Nanobody substitutions against a Halioglobus peptidase domain

An arginine on the amino-terminal helix stands out at this site, beside strands rich in leucine, valine and methionine. The target was a peptidase S24/S26A/S26B/S26C domain-containing protein from Halioglobus, and the binder was a nanobody. All structures and outcomes came from comparing predictions, with nothing measured.

Target sequence: MTSRAHIAEVLREGEALKLTVNGECMMPTLGPGSCITAQKANKYLPGDVLVFTTSHDSMLVHRLLGTLPGERLLCKADREPRPDALLPITRVVGRVIEIEGQPLRTQATKRLTCCLAFAWHLTRLATAKLVPRKTV

Starting nanobody: QVQLQESGGGLVQPGGSLRLSCAASGSISSFSDLGWYRQAPGKQRELVAAIIFKNMLYYADSVKGRFTISRDNAKNTVYLQMNSLKPEDTAVYYCTAYRESTKEEYWGQGTQVTVSS

Numbering runs sequentially along each chain, without an antibody scheme. Every substitution was made in the binder and judged against the best design so far, called the reference. The first reference was the starting nanobody, which could not be placed on the target with confidence.

Trial 1 combined K54->R and N55->D in CDR2, and the predicted verdict on binding was little change. The pair kept one positive charge and added a negative one next door. Neither design had a reliable pose from which to read contacts, and the pair was dropped.

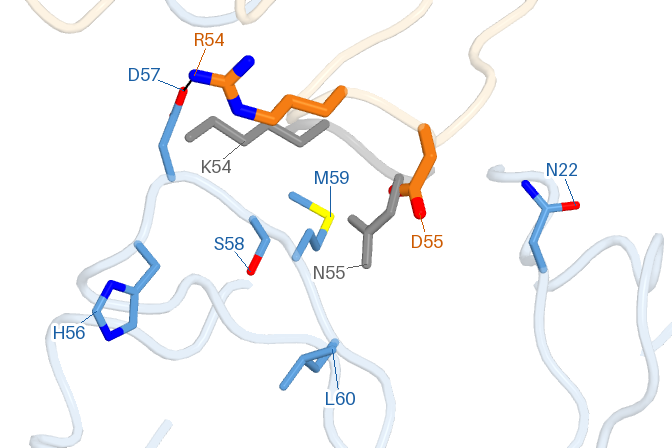
Binder K54->R and N55->D near target N22 and H56 to L60, with old side chains gray, new ones orange and target residues blue. Only one of the repeated predictions is pictured each time, with dashes for its possible hydrogen bonds; the text counts only contacts that most of the models share.

Trial 2 tried Y98->E in CDR3, and modelled binding fell. An aromatic ring gave way to a carboxylate, but with the placement still uncertain, no contact explained the loss. Y98 stayed.

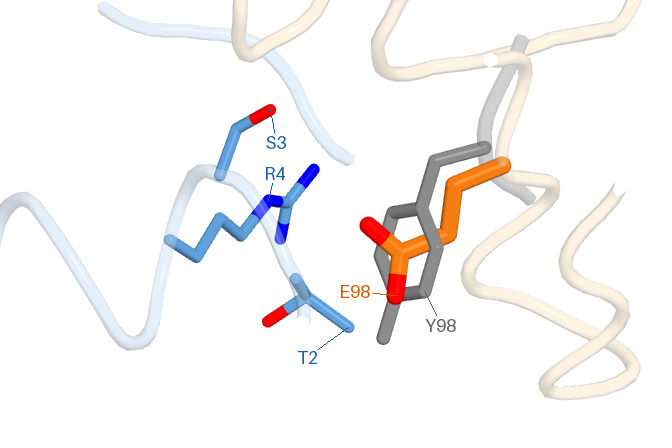
Binder Y98->E with target T2, S3 and R4.

In trial 3, the computed effect of I52->D in CDR2 was detrimental. Putting a charge in place of a branched hydrocarbon may have cost hydrophobic packing, although neither pose was dependable enough to show it. I52 was retained.

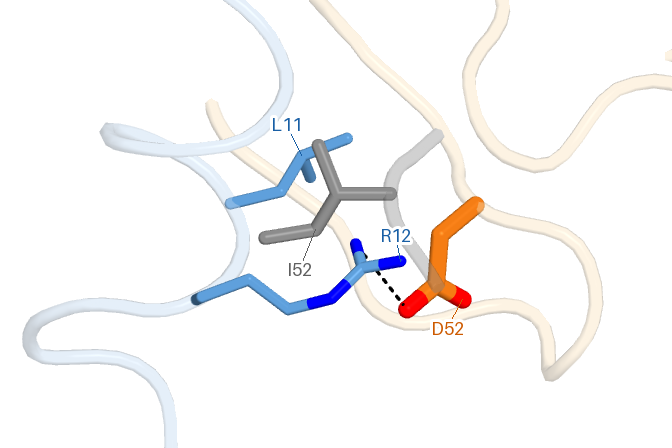
Binder I52->D near target L11 and R12, with the old binder superimposed on the new pose.

Trial 4, E105->D in CDR3, left the predicted hold on the target far tighter. The nanobody now had a credible pose, in which its D105 lay against target T2 and S3 and hydrogen-bonded to both the backbone and side chain of S3. The charge was unchanged, so reach probably mattered: a carboxylate held one methylene closer seems to suit the start of this helix. This design became the reference.

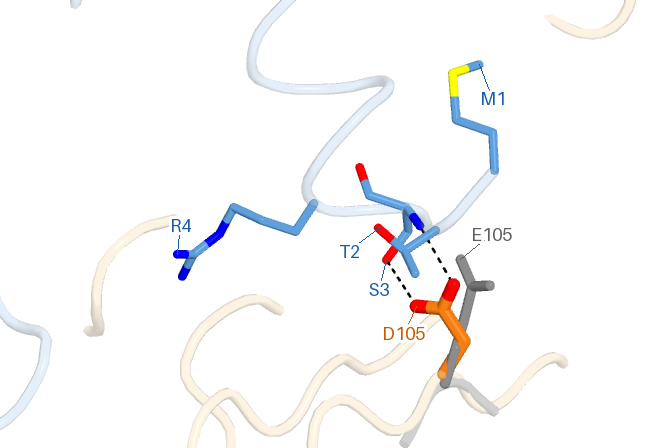
Binder E105->D with target M1, T2, S3 and R4.

With M56->F in CDR2, trial 5 lost predicted affinity. The methionine had rested on target strand residues L19, V21, M59 and V61, whereas the ring reached only L19 and M59. Binder K54, N55 and L57 also lost hydrogen bonds to the target backbone, though binder Y58 picked up target L17. The rigid ring apparently unseated the loop in this setting, and the reference stood.

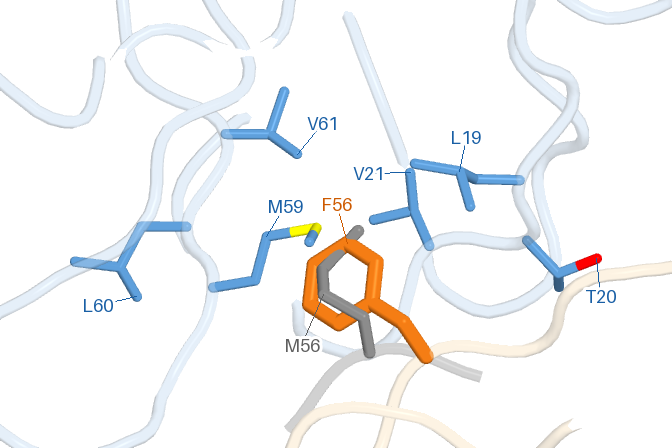
Binder M56->F with target L19 to V21 and M59 to V61.

For F31->L in CDR1, trial 6, the verdict was roughly steady predicted binding. Neither side chain made a lasting contact with the target. Binder D33 and I52 lost their packing against target I7 and L11, respectively, at no evident cost. The substitution was not taken into the reference.

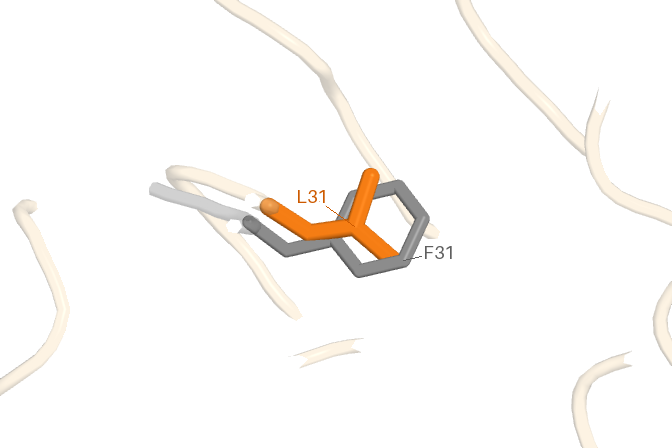
Binder F31->L, with no target residue near enough to draw.

Trial 7 tried F53->G together with M56->F, and modelled binding rose. Binder F53 had leaned on target R4, T53, D57, S58 and M59; glycine kept only the main-chain hydrogen bond to M59. Binder F56 now spread across target L19, T20, V21, M59, L60 and V61. Nearby, binder S32 switched its hydrogen bond from target D57 to R4, and binder E100 no longer sat close to the like charge of D57.

This design differed from that of trial 5 only by the glycine, which suggests that removing one ring let the loop seat the other. Both substitutions were carried forward.

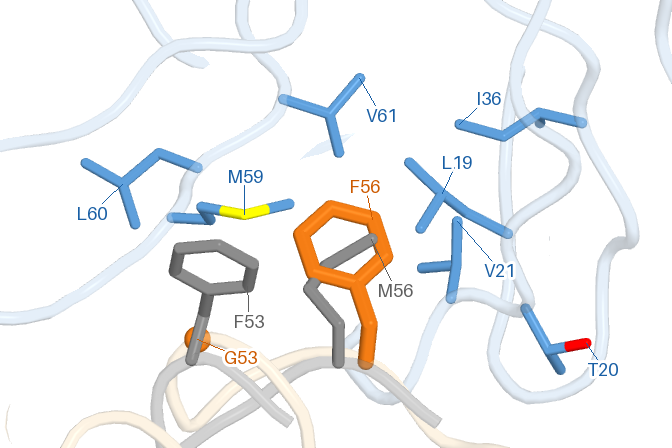
Binder F53->G and M56->F with target L19 to V21, I36 and M59 to V61.

In trial 8, the effect of Y58->R in CDR2 on predicted binding was severely detrimental. Tyrosine had covered V10 and L11 on the target helix, while arginine touched only L11. Among other shifts, the salt bridge from binder E100 to target R4 disappeared. A charged, flexible side chain was probably a poor cover for this hydrophobic patch, and Y58 stayed.

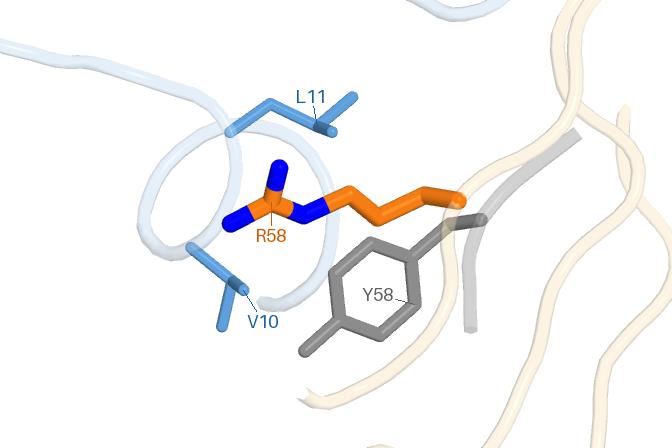
Binder Y58->R with target V10 and L11.

Trial 9, F56->G, left the computed hold far looser. The ring had spanned two target strands, and without it the nanobody could no longer be placed reliably. That hydrophobic contact appears to anchor the complex, and the glycine was discarded.

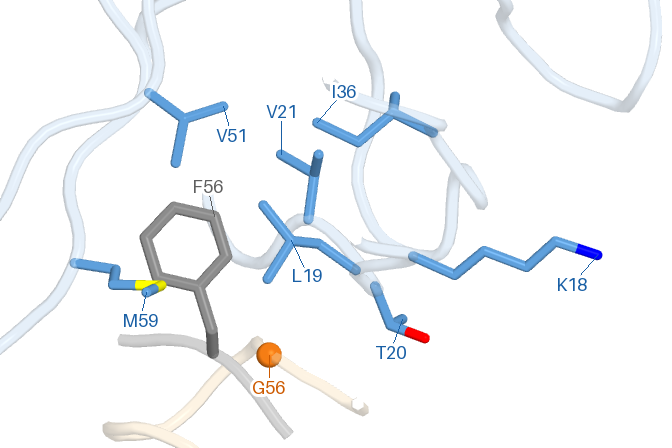
Binder F56->G with target K18 to V21, I36, V51 and M59.

As a result of F56->W in trial 10, a great deal of predicted affinity was lost. Again a well-defined pose gave way to an uncertain one. Tryptophan is also aromatic, so its greater bulk was the likely problem, although there were no trustworthy contacts to confirm it. F56 remained.

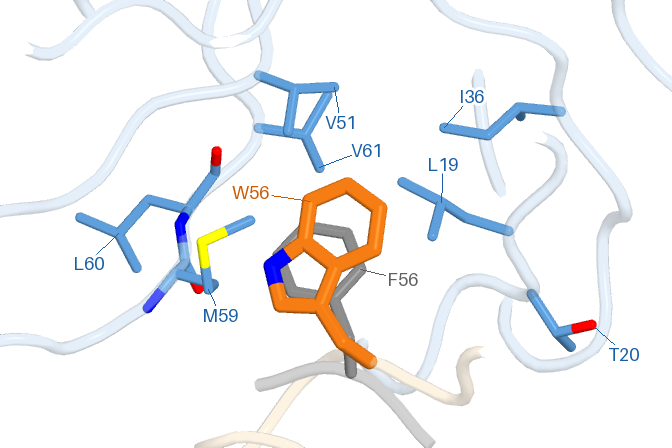
Binder F56->W with target L19, T20, I36, V51 and M59 to V61.

Trial 11 paired F31->H with Y98->E, and the predicted verdict was much worse binding. Binder F31 had grazed target D57, and histidine only brushed H56, D57 and S58. Binder Y98 had packed against target T2 and R4; glutamate kept T2 and hydrogen-bonded to S3, but left R4. The pose shifted, and binder Y37 lost its hydrogen bond to target H6. Trial 2 casts suspicion on the glutamate, but the two effects could not be separated here. Neither substitution was kept.

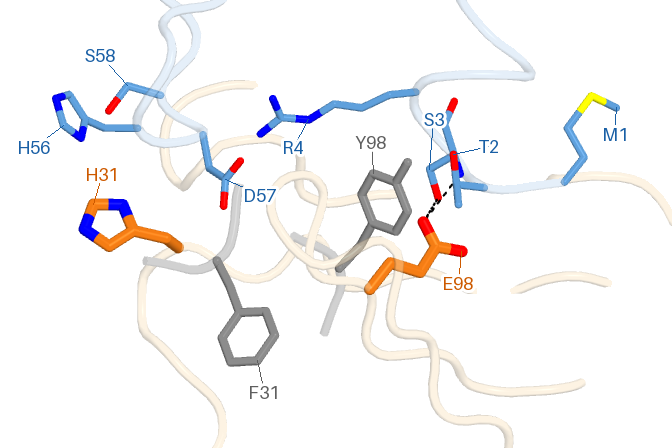
Binder F31->H and Y98->E with target M1 to R4 and H56 to S58.

Trial 12 tried G53->Y, and modelled binding dropped. Tyrosine preserved the main-chain bond to target M59, added packing against R4, S58 and M59, and hydrogen-bonded to R4. However, binder F56 lost target T20, and binder Y98 lost target T2. As with phenylalanine at this position, a ring seemed to make its own contacts at the expense of others. G53 stayed.

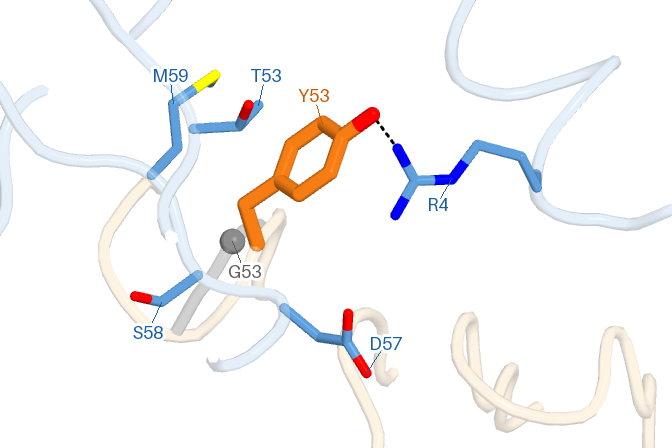
Binder G53->Y with target R4, T53, D57, S58 and M59.

In trial 13, F31->L was made on the current reference, and its computed effect was favorable. Leucine gave up the glancing contact with target D57 and found no stable replacement, while binder S32 and E100 lost hydrogen bonds to target R4 and D57, respectively. These contacts did not explain the gain. The substitution was carried forward, and its neutral showing in trial 6 suggests that its value depended on the surrounding sequence.

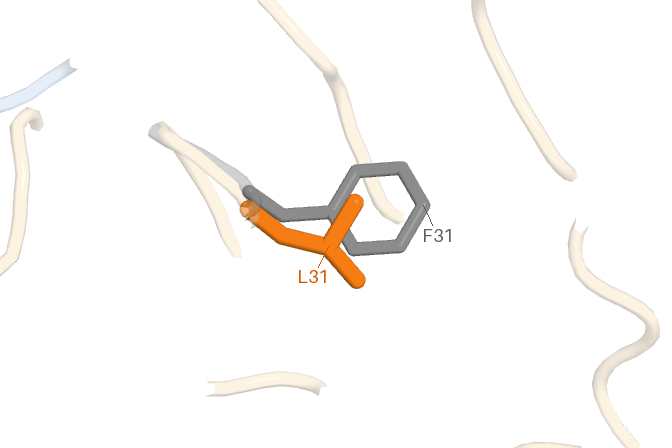
Binder F31->L, with no target residue within drawing distance.

Trial 14, D33->E in CDR1, left the predicted grip far looser. Aspartate had formed a salt bridge with target R4, whereas glutamate engaged H6 and I7 farther along the helix. The pose moved, separating binder Y37 from target H6 and binder I52 from target L11. The extra methylene probably put the charge out of register with the arginine, and D33 was retained.

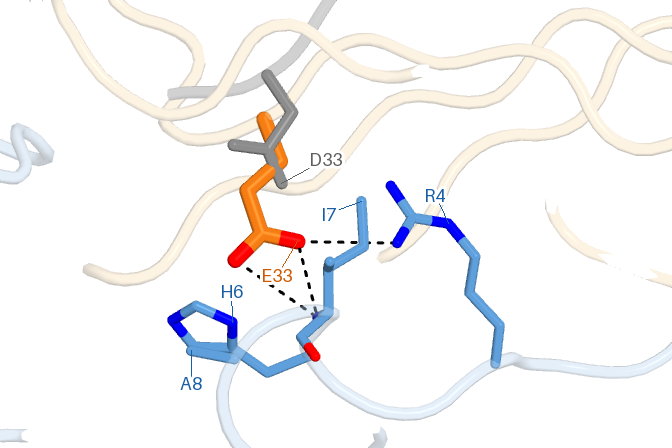
Binder D33->E with target R4, H6, I7 and A8.

With S101->H in CDR3, trial 15 neither gained nor lost appreciable predicted affinity. Serine had bonded to target D57 through its backbone, and histidine did so through its side chain, while binder S32 and K54 stopped packing against that aspartate. It looked like an even exchange, and S101 stayed.

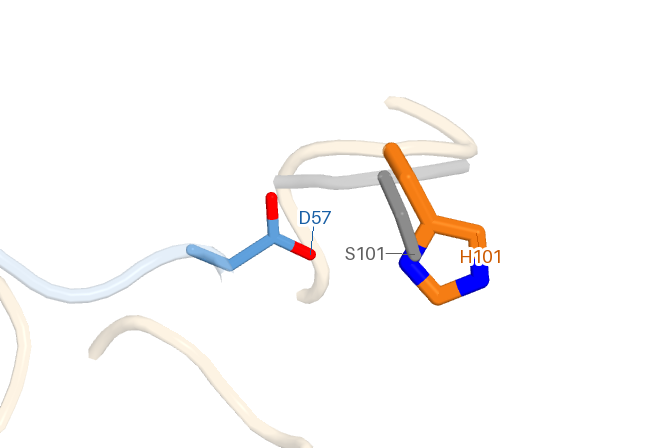
Binder S101->H with target D57.

For E100->D in CDR3, trial 16, the verdict was improved predicted binding. Glutamate had made a salt bridge with target R4; aspartate instead used its backbone to hydrogen-bond to target D57. Binder S32 also gained a hydrogen bond to D57, and binder D33 settled against target I7. The shorter side chain may have let CDR1 and CDR3 fit well enough to outweigh the lost ion pair. It was kept.

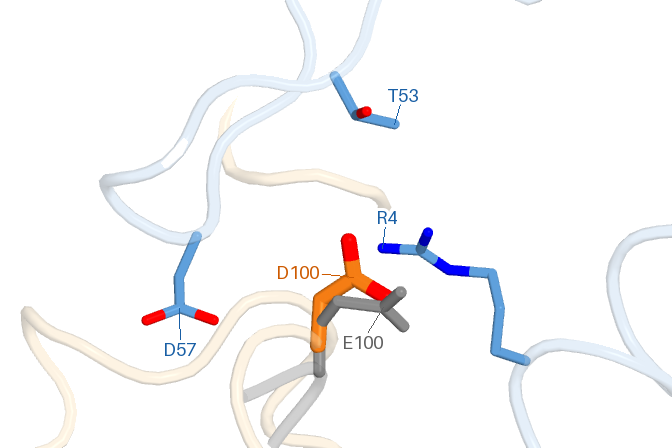
Binder E100->D with target R4, T53 and D57.

The best design overall was that of trial 16, carrying F31->L, F53->G, M56->F, E100->D and E105->D. It was predicted to bind far better than the start, with a confidently modelled interface.

Final nanobody: QVQLQESGGGLVQPGGSLRLSCAASGSISSLSDLGWYRQAPGKQRELVAAIIGKNFLYYADSVKGRFTISRDNAKNTVYLQMNSLKPEDTAVYYCTAYRDSTKEDYWGQGTQVTVSS

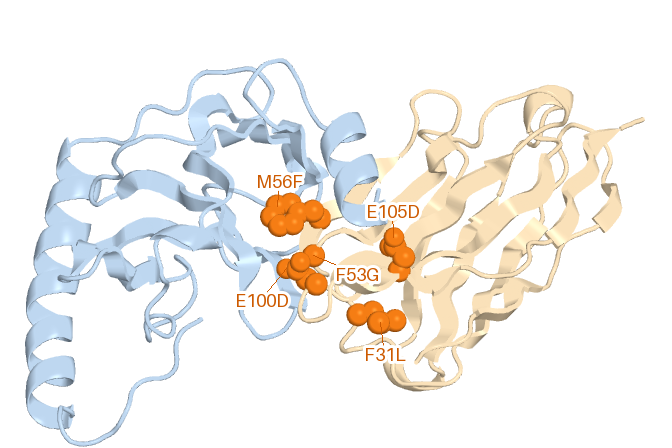
The whole final complex, with the target pale blue, the binder pale orange and side chains that differ from the start as orange spheres.

Against this target, the predictions favor a CDR2 that pairs with exposed backbone, with binder G53, N55 and L57 bonding to target M59, N22 and T20, respectively. They favor phenylalanine at binder position 56 over the hydrophobic strands, provided it comes with glycine at 53. Along the helix, the preferred design covers target I7, V10 and L11 with the nonpolar surfaces of binder L47, I52 and Y58, while binder Y37 hydrogen-bonds to target H6.

At the polar end, the predictions favor short acids: binder D33 for target R4, binder D105 for target S3, and aspartate at binder position 100, whose backbone joins binder S32 and S101 around target D57. Binder Y98 supplies a ring against target T2 and R4. In the binder, they argue against glutamate at 33, 100 or 105, an aromatic ring at 53 alongside F56, glycine or tryptophan at 56, arginine at 58 and, on less certain structural grounds, an acid at 52 or 98.